Reworking a minibinder against a bacterial FecR domain

The target was a bacterial FecR domain-containing protein, possibly one domain of it: MIRGSGEVLVNGKLVSAEQLSSGDSLLVSNASTLSTSSDGSAVFLVGQDAFWLRKNSKVVLNPAIEKNIISGLQLFSGAILSVFAKGNRLLRTPTALIGIKGTGAYLEFD

The starting design was a 75-residue minibinder: GRLRALFPDLPIPPEEFLRIADSIKDGKLPPNLTEAELSDLAEVEPKSGKQEVRYYEYRSPDGRIYRFMYVNIEN

Here is the predicted structure of the unmutated complex.
């Protein structure tokens, strides 16, 4: 699911203004790459996990074996708020590894 | 709002999380947000650079307590 503003790319493709404003939106696949410009932001679901990608951000989702579930993500820049369903997730930046056992995390990499 | 309708099990609305994150960066915590002791909710293994890891408890208006981690990684 995608709701957002500004410039948002999913797998290198610009999300249309209609998709950003829809509110009902598509599920983002568990193996997607997302990025936002300085005026961008995106809210999306993968399965029962929810994400809010702030401006100036780039994130890669790492798939689990199960369909529509991620095992983790890698944040290359910016910030992401994540709220996870049950289970462990592994969050990464270029310089850190974070193992999540709780329900939510706000991760920022400058 | 629309985000609550899409995420009925979210412990905190996403916009509220973002305001909380900004409050933490500014050092101005609202009364319903308190810093918690270290939690076993996560393990952080830094490879390089500076990091800030904090654990927080958010008390929602309905009286529920939600725990989350705030991670800021510089580099």
């Amino acid at each position: 699911m995608i709701r957002g503003s500004g410039e948002v790319l999913v797998n290198g493709k610009l999300v249309s203004a209609e998709q950003l404003s829809s509110g009902d939106s598509l599920l983002v696949s568990n193996a997607s790459t997302l990025s936002t410009s300085s005026d961008g932001s995106a809210v999306f679901l993968v399965g029962q996990d929810a994400f809010w990608l702030r401006k100036n951000s780039k994130v890669v989702l790492n798939p689990a074996i199960e369909k529509n579930i991620i095992s983790g993500l890698q944040l290359f820049s910016g910030a992401i708020l994540s709220v996870f369903a049950k289970g462990n997730r592994l969050l990464r930046t270029p310089t850190a590894l974070i193992g999540i056992k709780g329900t939510g995390a706000y991760l920022e990499f400058d | 709002g629309r985000l609550r309708a899409l995420f009925p099990d979210l412990p905190i609305p996403p916009e509220e999380f973002l305001r909380i994150a900004d409050s933490i960066k500014d050092g101005k915590l609202p009364p319903n947000l308190t810093e918690a002791e270290l939690s076993d909710l996560a393990e952080v293994e830094p490879k390089s650079g500076k990091q800030e890891v904090r654990y927080y408890e958010y008390r929602s208006p309905d009286g529920r307590i939600y725990r989350f981690m705030y991670v800021n990684i510089e580099n």

The site centred on two target strands, roughly A96 to I100 and G104 to D110, which paired backbone to backbone with binder strands 3 and 5. Binder helix 1 lay against target W52, R54, L81 and Y106. All structures and binding outcomes here were computed, not measured. Each round was compared with the parent, the best design up to that point.

Round 1. L6M/K25N changed a strand 1 leucine that grazed target M1 and a helix 1 lysine that formed a salt bridge with target E108. With the pair, predicted affinity stayed about where it was, and the parent was kept. M6 packed against target R3, while N25 only brushed Y106 and E108. The salt bridge may have been worth little, or the new packing may have offset its loss.

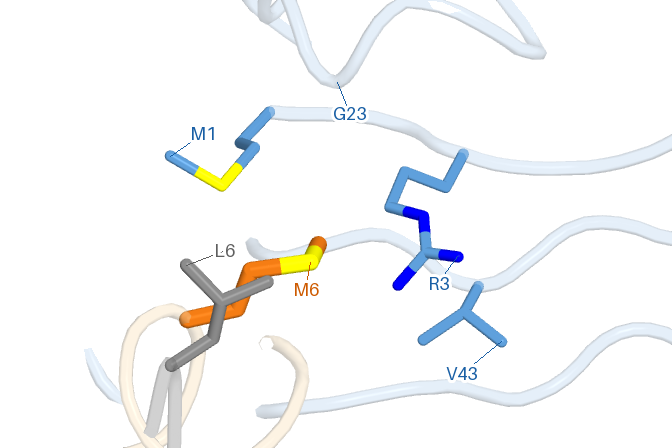
L6M near target M1, R3 and V43, with the old side chain gray, the new one orange and target residues blue. Each close-up shows one of several predicted models, with close polar atoms joined by dashes; the text goes by what most predictions agree on, which may be fewer bonds.

Round 2. L18A/E43K shortened a helix 1 leucine resting on target W52 and R54, and reversed the charge of a strand 3 residue whose backbone hydrogen-bonded to target G99. Carrying both, the binder was essentially unchanged in predicted binding, so neither was kept. A18 still touched W52, and binder A21 took up contact with R54. K43 retained the G99 bond, which does not require a particular side-chain charge.

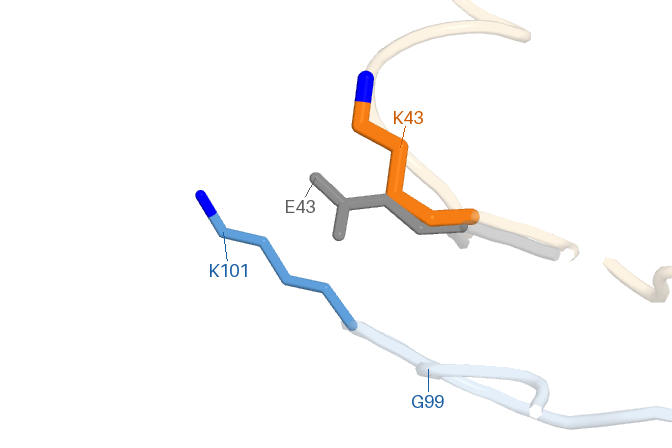
E43K beside target G99 and K101.

Round 3. K47R altered a loop lysine that packed on target T95 and bonded to its backbone. The change did not appreciably alter computed affinity and was set aside. R47 made the same contacts, as might be expected when one long, positive side chain replaces another.

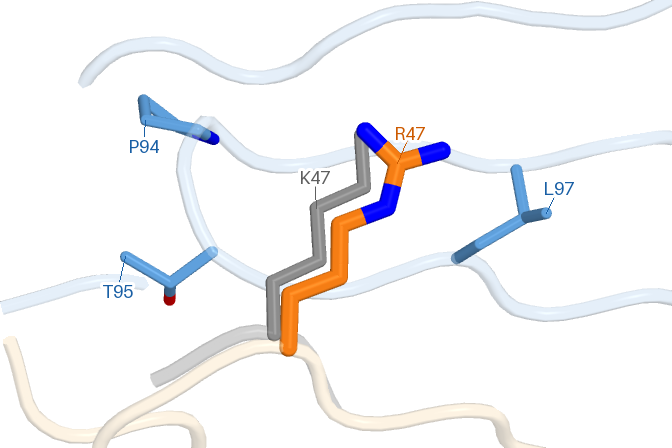
K47R with target P94, T95 and L97.

Round 4. F7V/P14E replaced a strand 1 phenylalanine lying against target M1, V43 and L45, plus a helix 1 proline with no consistent target contact. This pair was flagged as probably looser than the parent and dropped. No reliable pose emerged. Valine may have been too small to cover that hydrophobic patch, though losing the proline could also have disturbed the binder.

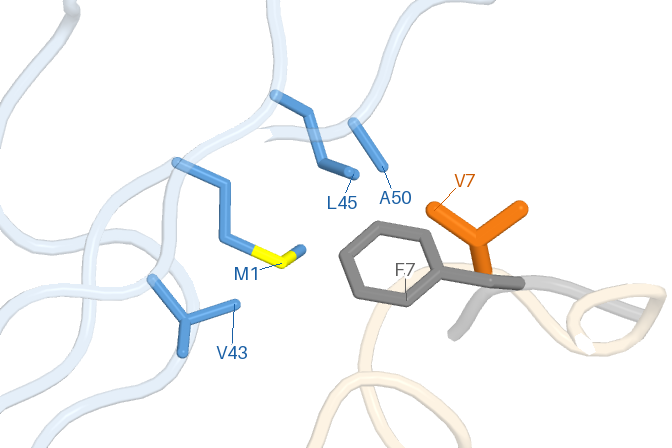
F7V with target M1, V43, L45 and A50.

Round 5. F17L swapped out a helix 1 ring that packed against target L81. The variant was predicted to bind about as well as the parent, which stayed. L17 touched both L81 and V83, suggesting that this greasy surface accepted an aliphatic side chain as readily as an aromatic one.

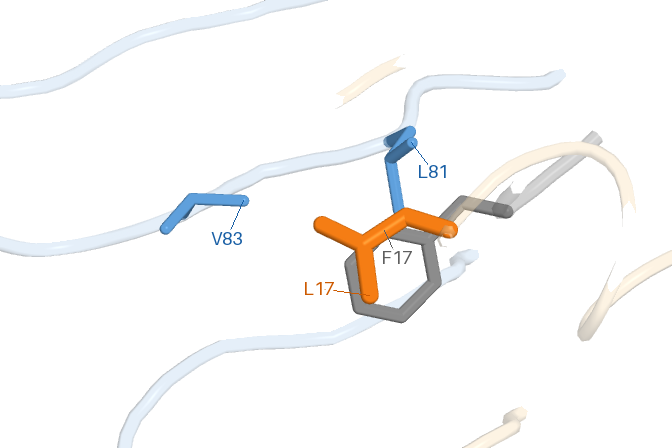
F17L next to target L81 and V83.

Round 6. L41N/E43R changed a loop leucine with backbone bonds to target K101 and G102, along with the strand 3 partner of G99. With these substitutions, modelled affinity held roughly level, and they were not adopted. N41 lost the G102 bond but kept the one to K101 and packed against that lysine. R43 still bonded to G99. The strand pairing largely survived, which may explain the similar result.

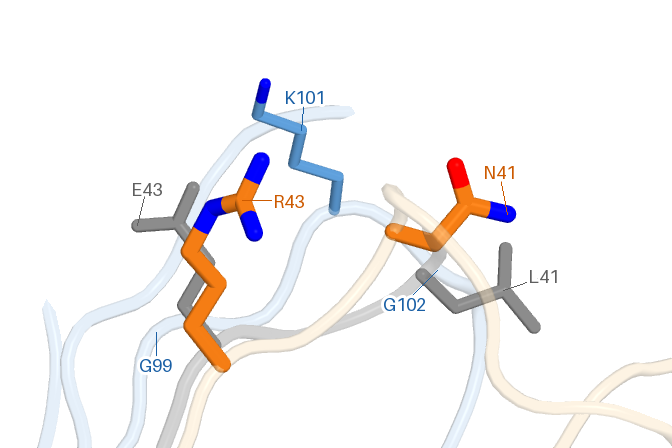
L41N/E43R alongside target G99, K101 and G102.

Round 7. I73V/E74L fell in strand 5, where I73 packed on target A96 and F109 and bonded to the backbones of E108 and D110, while E74 skimmed D110. Carrying both, the binder matched the parent in predicted binding and did not replace it. V73 kept its packing and added target T93, but lost the D110 bond; L74 hardly reached T95. Valine, branched and strand-friendly like isoleucine, apparently did much the same job.

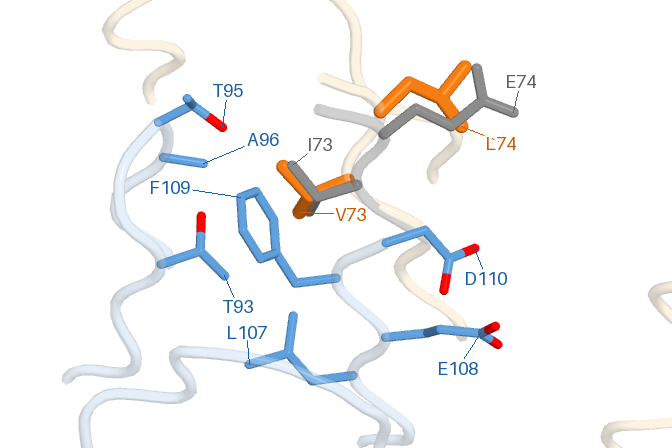
I73V/E74L among target T93, T95, A96 and E108 to D110.

Round 8. N72R replaced a strand 5 asparagine in only glancing contact with target E108 and D110. This change increased the binder's predicted affinity, and the variant became the parent. R72 packed against E108 and formed salt bridges with both acids. Alternate residues of a strand point the same way, so these carboxylates made an acidic patch that likely suited arginine's reach and positive charge.

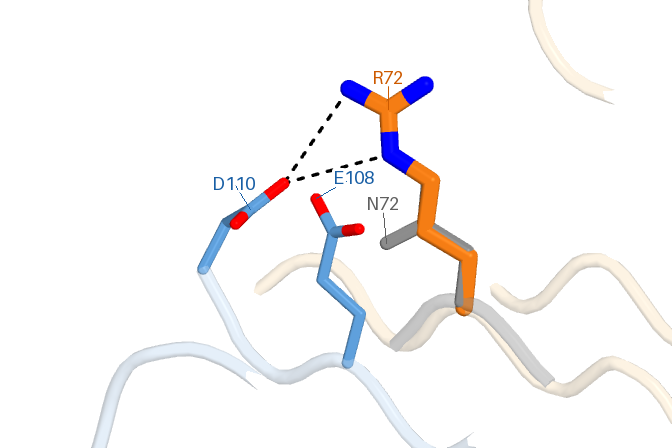
N72R with target E108 and D110.

Round 9. K25I removed the helix 1 lysine that paired with target E108 but also sat near the positive R54. It was flagged as probably indistinguishable from the parent and left behind. I25 packed on target Y106. That contact and the relief of repulsion may have balanced the lost salt bridge; together with round 1, it suggested that lysine was optional here.

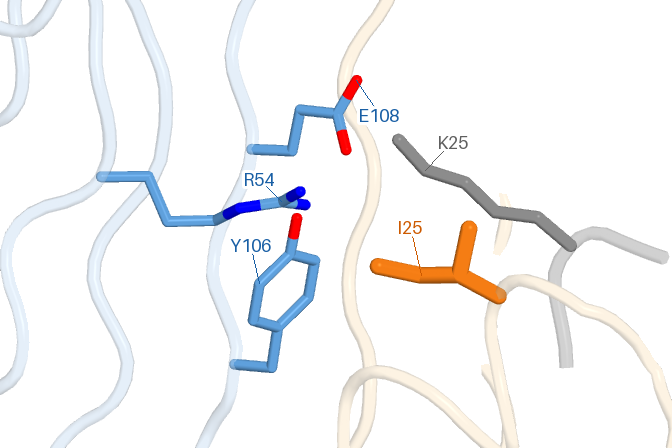
K25I near target R54, Y106 and E108.

Round 10. L3M/D22M changed a strand 1 leucine touching target V43 and W52, and a helix 1 aspartate salt-bridged to target R54. The variant was expected to bind about equally well, so the parent remained. The pose shifted: M3 had no lasting contact, M22 met target I2, and binder F17 reached A50 and F51. Fresh packing may have compensated for what was lost.

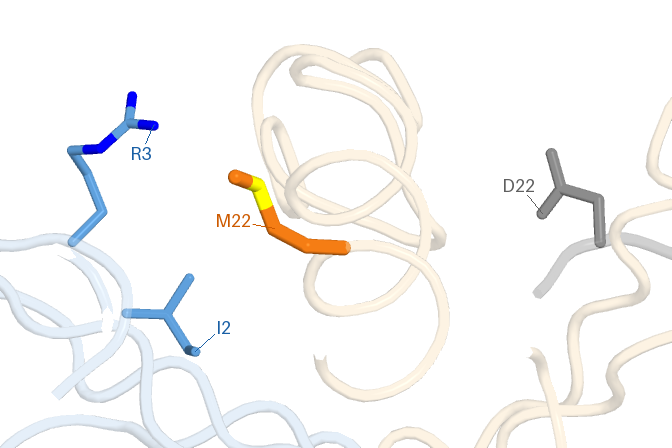
D22M near target I2 and R3, with the old binder overlaid on the new pose.

Round 11. D22A trimmed the same partner of target R54, this time alone. With alanine there, computed affinity stayed about the same, and the substitution was not retained. A22 made no regular target contact. The salt bridge therefore seemed dispensable, perhaps because water competes well for exposed charges.

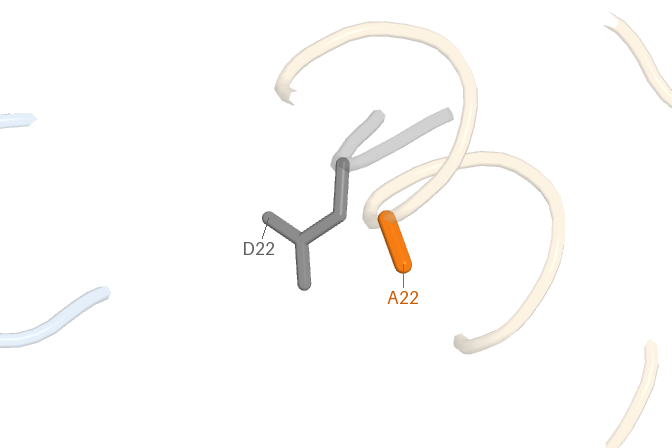
D22A, with the old binder overlaid on the new pose and no target residue close enough to draw.

Round 12. R72D reversed the charge of the arginine bridging target E108 and D110. Carrying it, the binder was impaired in predicted binding, and R72 stayed. D72 put a negative charge close to both acids. Arginine had beaten both neutral asparagine and acidic aspartate, making charge complementarity the likely explanation.

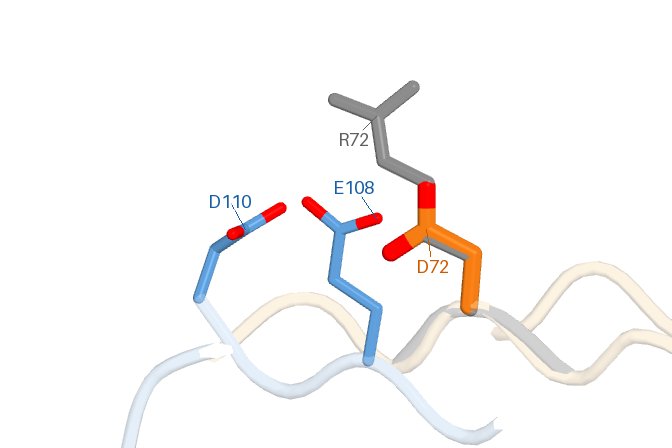
R72D with target E108 and D110.

Round 13. D40Y/E43D changed a loop aspartate that grazed target K101 and the glutamate bonded to the G99 backbone. Together they decreased predicted affinity and were discarded. The complex could not be modelled with confidence. Aspartate is a poorer strand former than glutamate, lysine or arginine, and tyrosine removed an acid near K101, but neither effect was isolated.

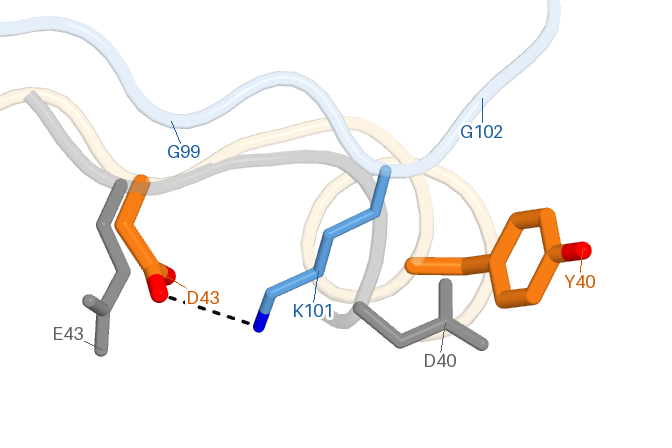
D40Y/E43D beside target G99, K101 and G102.

Round 14. P8F/E43R replaced a strand 1 proline that lacked any steady target contact, and again changed the partner of G99. The pair was flagged as probably far tighter than the parent and took its place. The pose shifted, with F8 packing on target L81, V83, G104 and A105 and forming backbone bonds to T103 and G104. Binder R2 and R4 paired with target D110 and E108, and R2 added a salt bridge to D110. R43 kept its G99 bond, though near the like charge of K101. Proline has no backbone NH to donate, so replacing it plausibly let strand 1 pair with the target while adding a hydrophobic anchor. P8F was never tested alone, however, so the gain belonged to the pair.

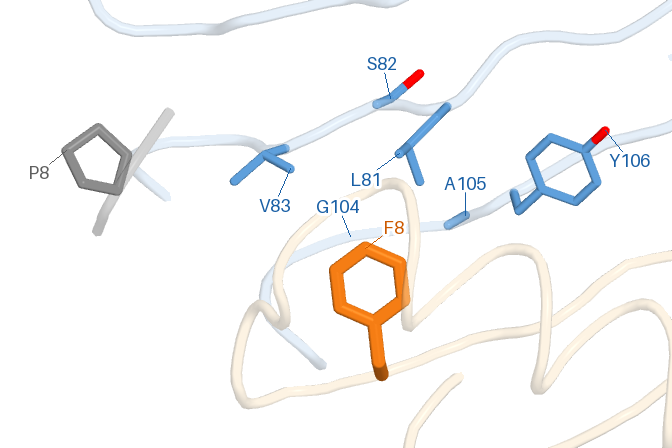
P8F with target L81, V83, G104, A105 and Y106, the old binder overlaid on the new pose.

Round 15. G1M/V44M enlarged the first residue, which lightly touched target T95, F109 and D110, and a strand 3 valine packed on target I98. The variant was predicted to bind much worse and was rejected. No dependable pose was available to show why. Methionine could have crowded either spot, or supported strand 3 less well than valine.

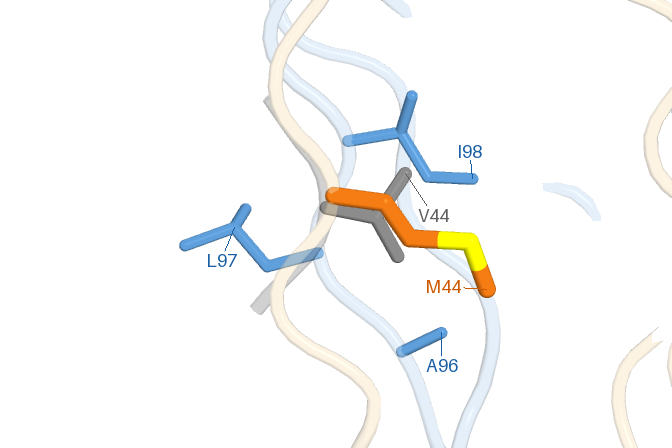
V44M next to target A96, L97 and I98.

Round 16. A5V/R43W changed a strand 1 alanine that brushed target Y106 and L107, and the arginine bonded to G99 near K101. With both, predicted affinity barely moved, and the parent stood. V5 packed on L107, while W43 kept the G99 bond and spread over target L90, L97, I98 and G99. Binder F7 lost L107, however, and D9 lost G102 and a hydrogen bond to T103, perhaps cancelling those gains.

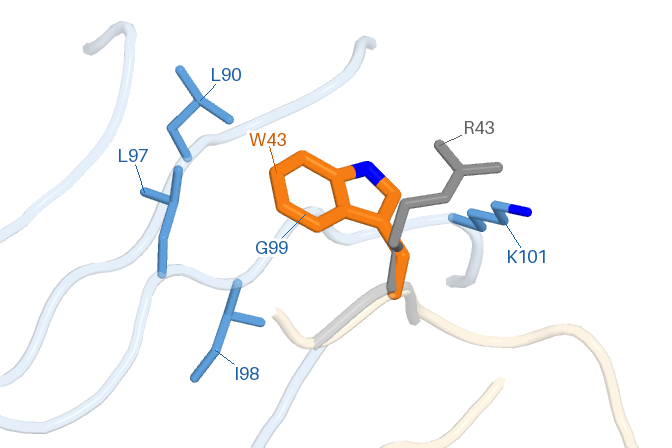
R43W with target L90, L97, I98, G99 and K101.

The best design overall, from round 14, carried P8F/E43R/N72R and was predicted to bind far better than the start: GRLRALFFDLPIPPEEFLRIADSIKDGKLPPNLTEAELSDLARVEPKSGKQEVRYYEYRSPDGRIYRFMYVRIEN

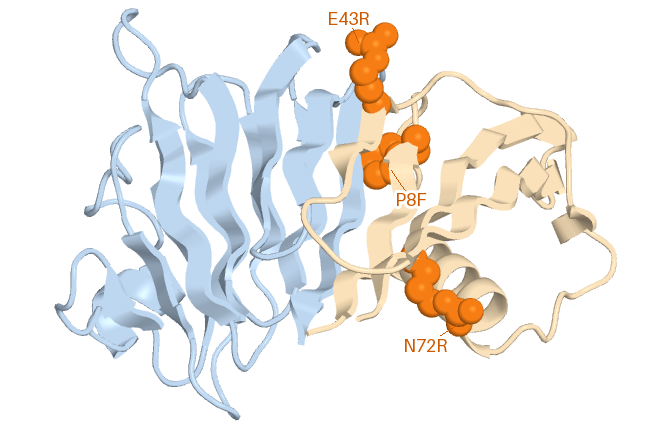
The final complex, with the target pale blue, the binder pale orange and side chains that differ from the start as orange spheres.

The predictions favored a binder that paired with both target strands. In the confidently modelled final interface, binder R2, R4, L6 and F8 bonded along the target backbone from D110 to T103, while L41, R43, E45 and K47 followed G102 to T95. Large hydrophobic side chains suited positions 7 and 8: F7 covered target I98, I100, A105 and L107, and F8 reached L81 and V83. Compact V44 sat on target I98, and binder F17 and L18 met Y106.

The models also favored positive charge facing target E108 and D110. R72 supplied it in the earlier pose, whereas binder R2 and K25 made those salt bridges in the final one. Position 43 accepted varied long side chains, and the charges at 22 and 25 looked optional before round 14. The predictions argued against an acid facing E108 and D110, a proline within the pairing stretch of strand 1, and the combinations F7V/P14E, D40Y/E43D and especially G1M/V44M.